The target, bacterial holo-[acyl-carrier-protein] synthase: MLYTGTDIIEIRRIKAAEARWGEHFLNRIFTPAELSLCKDRFPSLAARFAAKEAVIKVLSLPKNQSYTEIETLNLPEGQPSVNLYGQARDKANILGIKHLSISLSHCREYAIAMVVAQD

The starting antibody Fv: VH: QVQLVQSGAEVKKPGASVKVSCKASGYTFTNYYIHWVRQAPGQGLEWMGYIYTLVGKTKYHQNFKDRVTMTRDTSISTAYMELSRLRSDDTAVYYCARYPNDPGINSAMAYWGQGTTVTVSS VL: DIVMSQSPSSLSASVGDRVTITCKSSQSIIFTFTGDEVLAWYQQKPGKSPKLLIYWANRRASGVPDRFSGSGSGTDFTLTISSLQPEDFATYYCQQYDDGHTFGQGTKLEIK

This is the structural model for those sequences.
């Protein structure tokens, strides 16, 4: 059985949140590894925020899910890869998810993530 | 253990500049912002700004925007605050500070340097 | 700037008293991603750096005695010391970190 989740976000929302809350926003949403990877490239940050939202949809995680438990980094070949921790990982295990694949894209104004889970 | 160790006291004349250092240890320097807060004698705390140590981006309070420069050197885990065109009312203790260890909790300034006294007098 | 107004500016109390310090913000201070109140309380003794007591309006920082508690929401916030100890003589500051960073003017607590 394949399950899909998708999310799209305005890149300016992520830029505005960083401008207003700075460190408070970045550390609440992104892991240190995601911040080291993306730095201040807002399209990259926005795509990873969309990835967290897409995974939340695919796994039916609660609205108060910690965003730092859903981490999107790159494989050596450059394609994105999702790591799950804590409650997000536990939920995936309960659901019997064997594979979780992700694709990211962006344009000037929007970033999108698509997640496919397979039991 | 997290430590923020600041440079020593400074005595300056009006019109000069001062550069205060804040050396961090016990953690990954680029994972945290460094904030600068000052306190004039007998007065309250005044936030001056921060530097995002990973990329070097800064945000300054409007009262200091045209006189303050915040920098860092990631190779020695050190942040700097430079205040120019000093006046007597810049006499204060200057602190560096950072947020707590738990990034998932995201809170106020848990770690403070010992403070650097800057005296501006003729 | 979001203005933080503390009350009282000073107060005297005896060991064992319950002490309440208030802080009012000029606007609601909520981190909209989580709904948490972005307010902190600090204790500062003469000649020392500030010490974080409370963050997110009502959470105690590590190592802070449980006689210290924070409460409030929206624009009105309170720091309570349930049974005042001699070492609690200090100045207390609230701080918002929703938009920039602003401290209250301080409340000096003197022990009778």
């Amino acid at each position: 059985m394949l399950y899909t989740g998708t999310d799209i976000i305005e890149i300016r929302r992520i830029k505005a949140a960083e401008a207003r809350w700075g460190e408070h926003f970045l550390n609440r949403i992104f892991t240190p590894a995601e911040l080291s990877l993306c730095k201040d490239r807002f399209p990259s940050l926005a795509a990873r925020f969309a990835a967290k939202e897409a995974v939340i949809k695919v796994l039916s995680l609660p609205k108060n899910q910690s965003y730092t438990e859903i981490e999107t980094l790159n494989l050596p070949e450059g394609q994105p890869s999702v790591n799950l921790y804590g409650q997000a990982r536990d939920k995936a295990n309960i659901l019997g998810i064997k594979h979780l694949s992700i694709s990211l894209s962006h344009c000037r104004e929007y970033a999108i993530a698509m997640v496919v889970a397979q039991d | 253990q997290v430590q923020l160790v600041q440079s020593g006291a400074e005595v300056k004349k009006p019109g000069a500049s001062v550069k205060v250092s804040c050396k961090a240890s016990g953690y990954t320097f680029t994972n945290y912002y460094i904030h600068w807060v000052r306190q004039a004698p007998g007065q309250g705390l005044e936030w001056m700004g921060y530097i995002y140590t990973l990329v070097g981006k800064t945000k300054y309070h409007q009262n200091f925007k045209d006189r303050v420069t915040m920098t860092r050197d990631t190779s020695i885990s050190t942040a700097y605050m430079e205040l120019s065109r000093l006046r007597s009312d810049d006499t204060a203790v200057y602190y560096c500070a950072r947020y707590p260890n738990d990034p998932g909790i995201n809170s106020a300034m848990a770690y403070w340097g010992q403070g650097t006294t800057v005296t501006v007098s003729s | 700037d979001i203005v933080m107004s503390q009350s009282p500016s000073s107060l005297s109390a005896s060991v064992g008293d319950r002490v309440t310090i208030t802080c009012k913000s000029s606007q609601s201070i909520i981190f909209t991603f989580t709904g948490d109140e972005v307010l902190a309380w600090y204790q500062q003794k003469p000649g020392k750096s500030p010490k974080l007591l409370i963050y997110w309006a009502n959470r105690r920082a590590s190592g802070v005695p449980d006689r210290f508690s924070g409460s409030g929401s929206g624009t009105d916030f309170t720091l309570t010391i349930s049974s005042l100890q001699p070492e609690d003589f200090a100045t207390y500051y609230c701080q918002q970190y929703d938009d920039g960073h602003t401290f209250g003017q301080g409340t000096k607590l003197e022990i009778k």

The site centred on a mostly helical stretch of the target from Ala17 to Ile29. VH covered Glu23 and Leu26 and reached a loop at Lys39 and Asp40, while VL gathered aromatic and acidic side chains around Arg20, Trp21, His24, Phe25 and Arg28.

Antibody residues here carry a VH or VL label, and unlabelled ones belong to the target, all numbered sequentially along each chain. None of these antibodies was made or tested; their structures and binding effects are predictions.

Round 1 changed VH Gly104 to Asp, and of the start and this variant, the variant was the better predicted binder. This CDR-H3 position kept its backbone hydrogen bond to Arg28, and the new side chain added hydrogen bonds to Ser66 and Thr68. Reaching those hydroxyl groups probably explained the gain, and the mutation was carried forward.

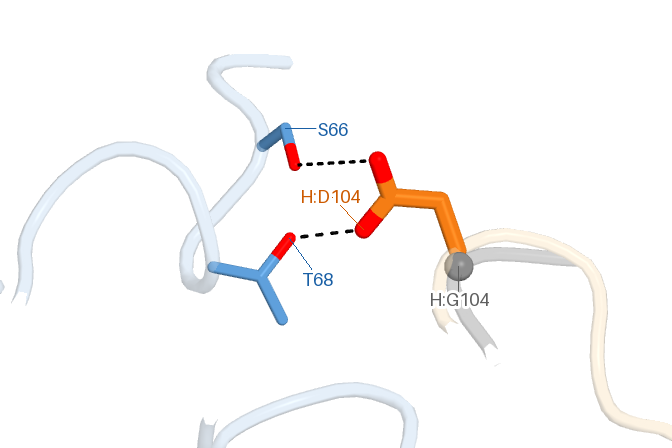
VH Gly104 to Asp beside Ser66 and Thr68, with the old residue in gray, the new one in orange and target residues in blue. Dashes in these pictures mark polar contacts in a single prediction; only those that persist from model to model count as bonds in the text.

Round 2 combined VH Ser107 to Tyr with VL Thr34 to Trp, and the predicted effect was to weaken binding severely. The serine had only grazed His24, and the threonine had rested against Arg28. With both enlarged, the antibody could not be placed reliably on the target. Crowding was plausible, but neither mutation could be blamed alone, and both were dropped.

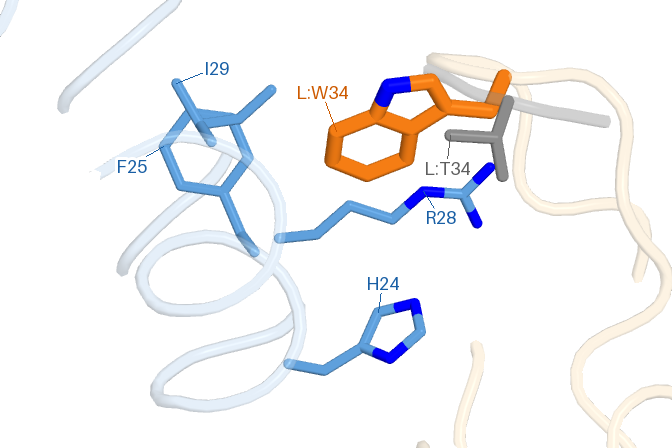
VL Thr34 to Trp near the target's His24, Phe25, Arg28 and Ile29.

Following VH Ile105 to Gly in round 3, the target was expected to be bound far less well than by the best design so far. The isoleucine had no consistent target contact, and the variant gave no trustworthy complex, so contacts offered no explanation. The isoleucine stayed.

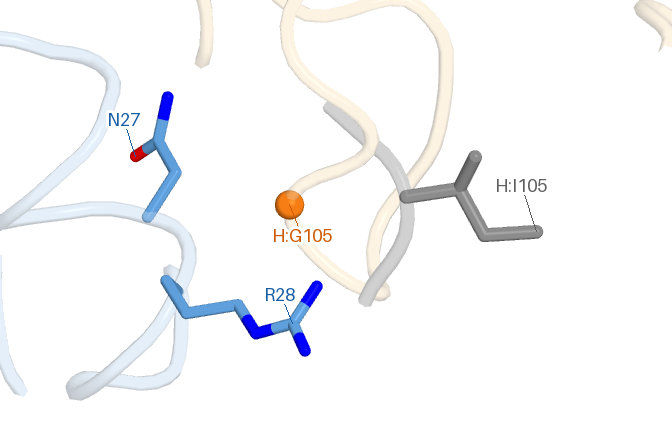
VH Ile105 to Gly, laid onto the earlier design's pose, near Asn27 and Arg28.

The short version for round 4, VL Val38 to Leu: better predicted binding. In the best design so far, this CDR-L1 valine had no steady hold on the target, whereas leucine, a carbon longer, lay against His24. VH Asn106 also gained a backbone hydrogen bond to His24, and VL Arg59 no longer sat near the like-charged Arg28. A snugger fit around the histidine may have helped, and the leucine was kept.

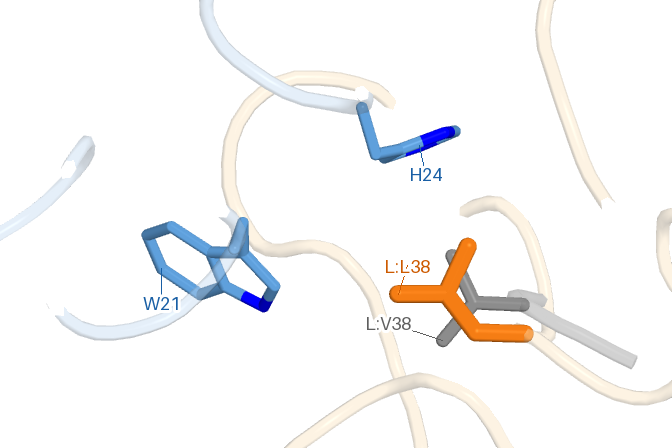
VL Val38 to Leu alongside Trp21 and His24.

Round 5 took VH Val55 to Asn, which, as modelled, decreased binding. The CDR-H2 valine had nestled against Lys39 and Asp40, and asparagine traded that packing for a hydrogen bond to Asp40. Elsewhere, VH Tyr52 left Leu26, VL Thr34 left Arg28, VH Asn106 lost its bond to His24, and VL Arg59 again approached Arg28. The polar contact apparently could not repay those costs, so valine remained.

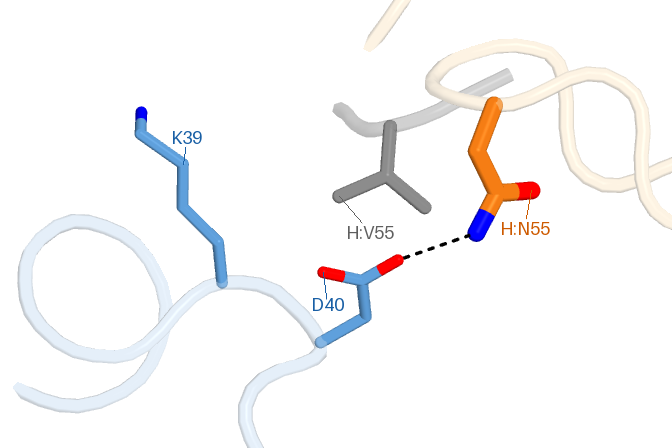
VH Val55 to Asn next to Lys39 and Asp40.

A quick read on round 6, VH Ile105 to Gly again, now with VL Leu38 present: it seemed neutral for predicted binding. Neither isoleucine nor glycine engaged the target consistently. VL Phe33 picked up Ile29 while VH Asn106 lost its backbone bond to His24, perhaps an even trade. The mutation was not adopted in this round.

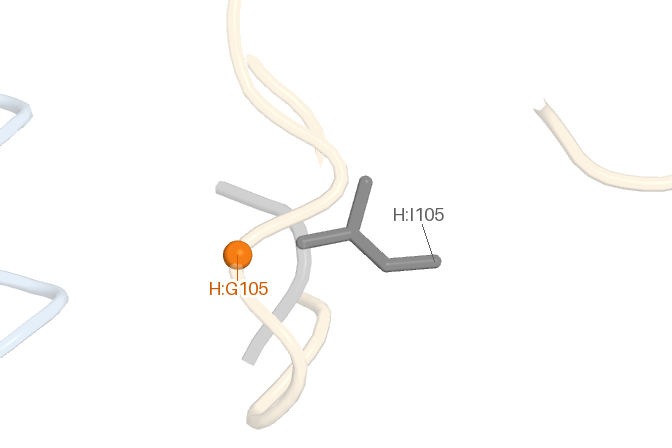
VH Ile105 to Gly, with no target residue close enough to draw.

Round 7 tried VL Thr34 to Ala, and between this variant and the best design so far, neither was clearly the better predicted binder. Threonine leaned on Arg28, while alanine hardly reached it, suggesting that this packing contributed little. The design kept its threonine.

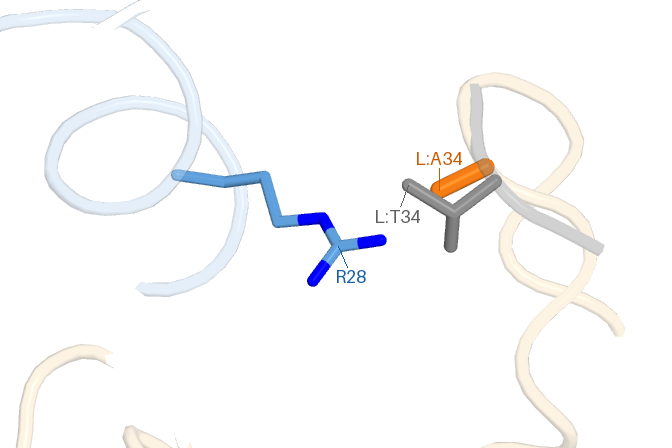
VL Thr34 to Ala beside Arg28.

Round 8 paired VH Tyr33 to Phe with VL Tyr97 to Ser, and their computed effect was to strengthen binding. Without its hydroxyl, the CDR-H1 ring still covered Gly22 and Glu23, and the residue regained packing on Leu26 and a backbone hydrogen bond to Glu23, both seen in the start. In CDR-L3, a faint contact with His24 gave way to a faint one with Trp21, while VL Phe33 gained Ile29. The less polar ring may have suited Leu26, or the serine may have freed space. Their contributions could not be separated, and both went forward.

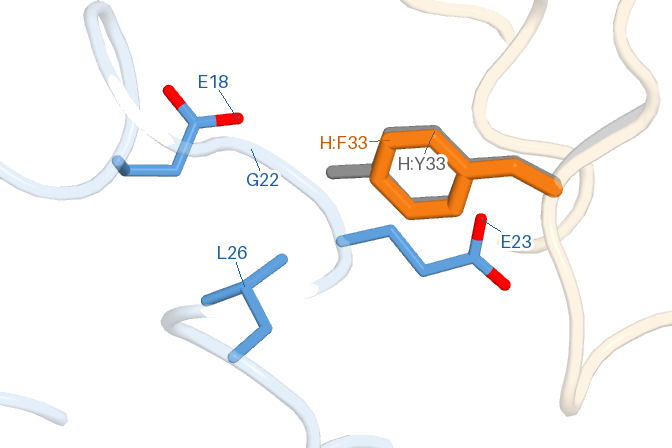
VH Tyr33 to Phe among Glu18, Gly22, Glu23 and Leu26.

After VH Tyr99 to Arg in round 9, the target was predicted to be bound better than by the best design so far. Tyrosine had simply packed against Glu23. Arginine kept that contact, added a salt bridge to the same glutamate and extended to Asn27, while VH Ser107 and VL Asp36 settled onto His24. The charge pairing, the extra packing or both could have mattered, and the arginine was retained.

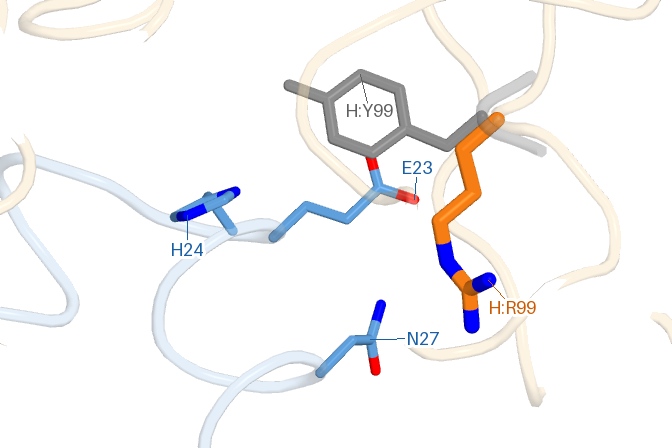
VH Tyr99 to Arg with Glu23, His24 and Asn27.

Round 10, VL Asp36 to Tyr, in brief: worse predicted binding. Aspartate had packed against His24, hydrogen-bonded to it and formed a salt bridge with Arg28. Tyrosine held none of these, and packing on Asn27, Ile29 and Lys39 thinned elsewhere. A small acid seemed better suited to this spot than a large neutral ring, so aspartate stayed.

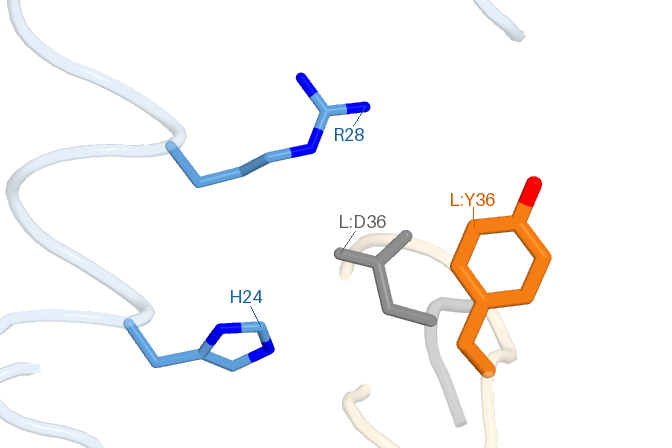
VL Asp36 to Tyr near His24 and Arg28.

Round 11 changed VL Phe33 to Trp, which according to the prediction left binding about the same. Both rings occupied a largely hydrophobic patch formed by Ala17, Trp21, Phe25 and Phe49. Tryptophan exchanged Arg13 and Ile29 for Ile9 and Ile14, and VL Phe31 also lost Ile29. The larger ring appeared to redistribute packing without improving it, and phenylalanine remained.

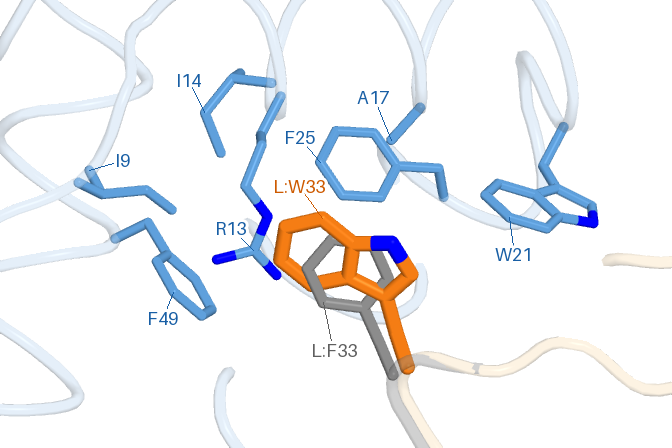
VL Phe33 to Trp among Ile9, Arg13, Ile14, Ala17, Trp21, Phe25 and Phe49.

A quick look at round 12, VH Ile105 to Gly on the updated design: it seemed to help predicted binding, and it was kept. Where isoleucine had no lasting contact, glycine brushed His24, Asn27 and Arg28. Yet VH Asp104 lost a salt bridge to Arg28, and VH Asn106 stopped packing against His24 and Asn27, so the contacts did not account for the gain. The same mutation had been very harmful in round 3 and neutral in round 6. Perhaps glycine's flexibility paid off only once surrounding residues supported the loop.

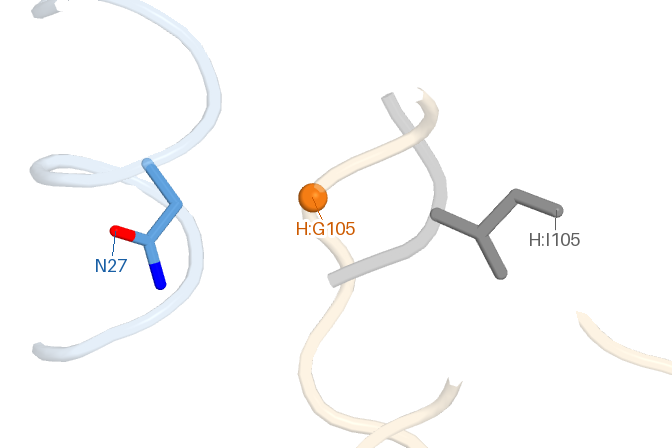
VH Ile105 to Gly beside Asn27.

Round 13 took VH Phe33 to Asp, and of the two, the best design so far was by a wide margin the better predicted binder. Aspartate preserved the packing and backbone hydrogen bond with Glu23 but gave up Gly22 and Leu26. It also put a negative charge beside that glutamate, probably adding repulsion to the loss of hydrophobic contact. The mutation was dropped.

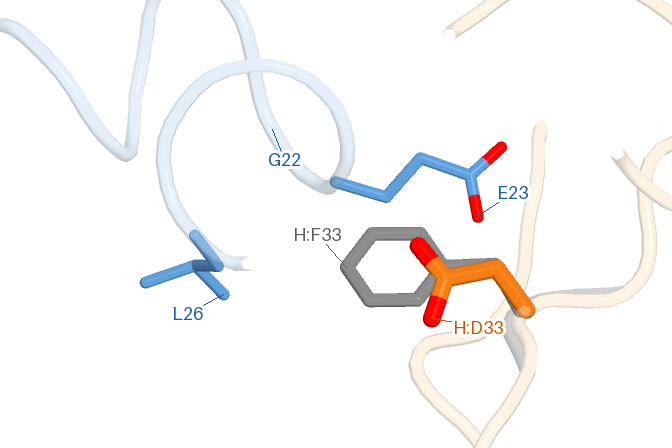
VH Phe33 to Asp with Gly22, Glu23 and Leu26.

In round 14, what VH Arg99 to Ala did to predicted binding was leave it roughly as it was. Alanine lost the salt bridge and the packing on Asn27, only skimming Glu23, while VH Asp104 gained a backbone hydrogen bond to Arg28. The salt bridge therefore looked dispensable, and round 9 may have owed something to removing the tyrosine. Arginine stayed.

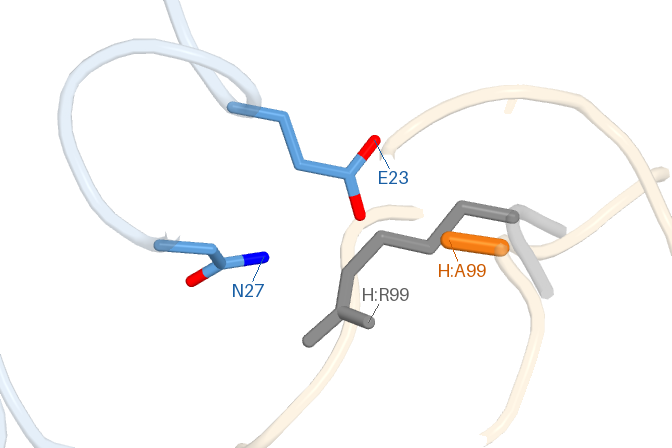
VH Arg99 to Ala near Glu23 and Asn27.

The best design overall came from round 12 and was predicted to bind far better than the start. Its new residues were Phe33, Arg99, Asp104 and Gly105 in VH, and Leu38 and Ser97 in VL.

Its sequence: VH: QVQLVQSGAEVKKPGASVKVSCKASGYTFTNYFIHWVRQAPGQGLEWMGYIYTLVGKTKYHQNFKDRVTMTRDTSISTAYMELSRLRSDDTAVYYCARRPNDPDGNSAMAYWGQGTTVTVSS VL: DIVMSQSPSSLSASVGDRVTITCKSSQSIIFTFTGDELLAWYQQKPGKSPKLLIYWANRRASGVPDRFSGSGSGTDFTLTISSLQPEDFATYYCQQSDDGHTFGQGTKLEIK

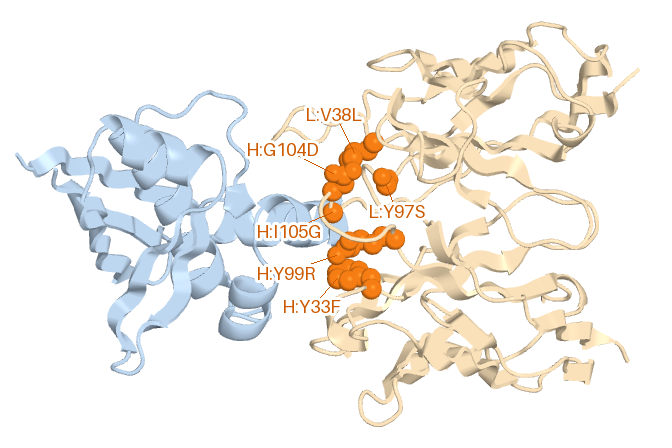
The whole final complex, with the target in pale blue, the antibody in pale orange and side chains that differ from the start as orange spheres.

For this target, the predictions favored aromatic rings on the hydrophobic surfaces: VH Phe33 over Gly22, Glu23 and Leu26, and either Phe or Trp at VL position 33, beside VL Phe31, against Trp21 and Phe25. They also favored a small acid at VL 36 between His24 and Arg28, leucine's reach at VL 38, and nonpolar valine at VH 55. In CDR-H3, Asp was preferred to Gly at VH 104, Arg and Ala served similarly at VH 99, and Gly at VH 105 helped only with the other retained mutations in place. The changes to avoid were an acid at VH 33, asparagine at VH 55, tyrosine at VL 36, and bulky rings at VH 107 and VL 34 together.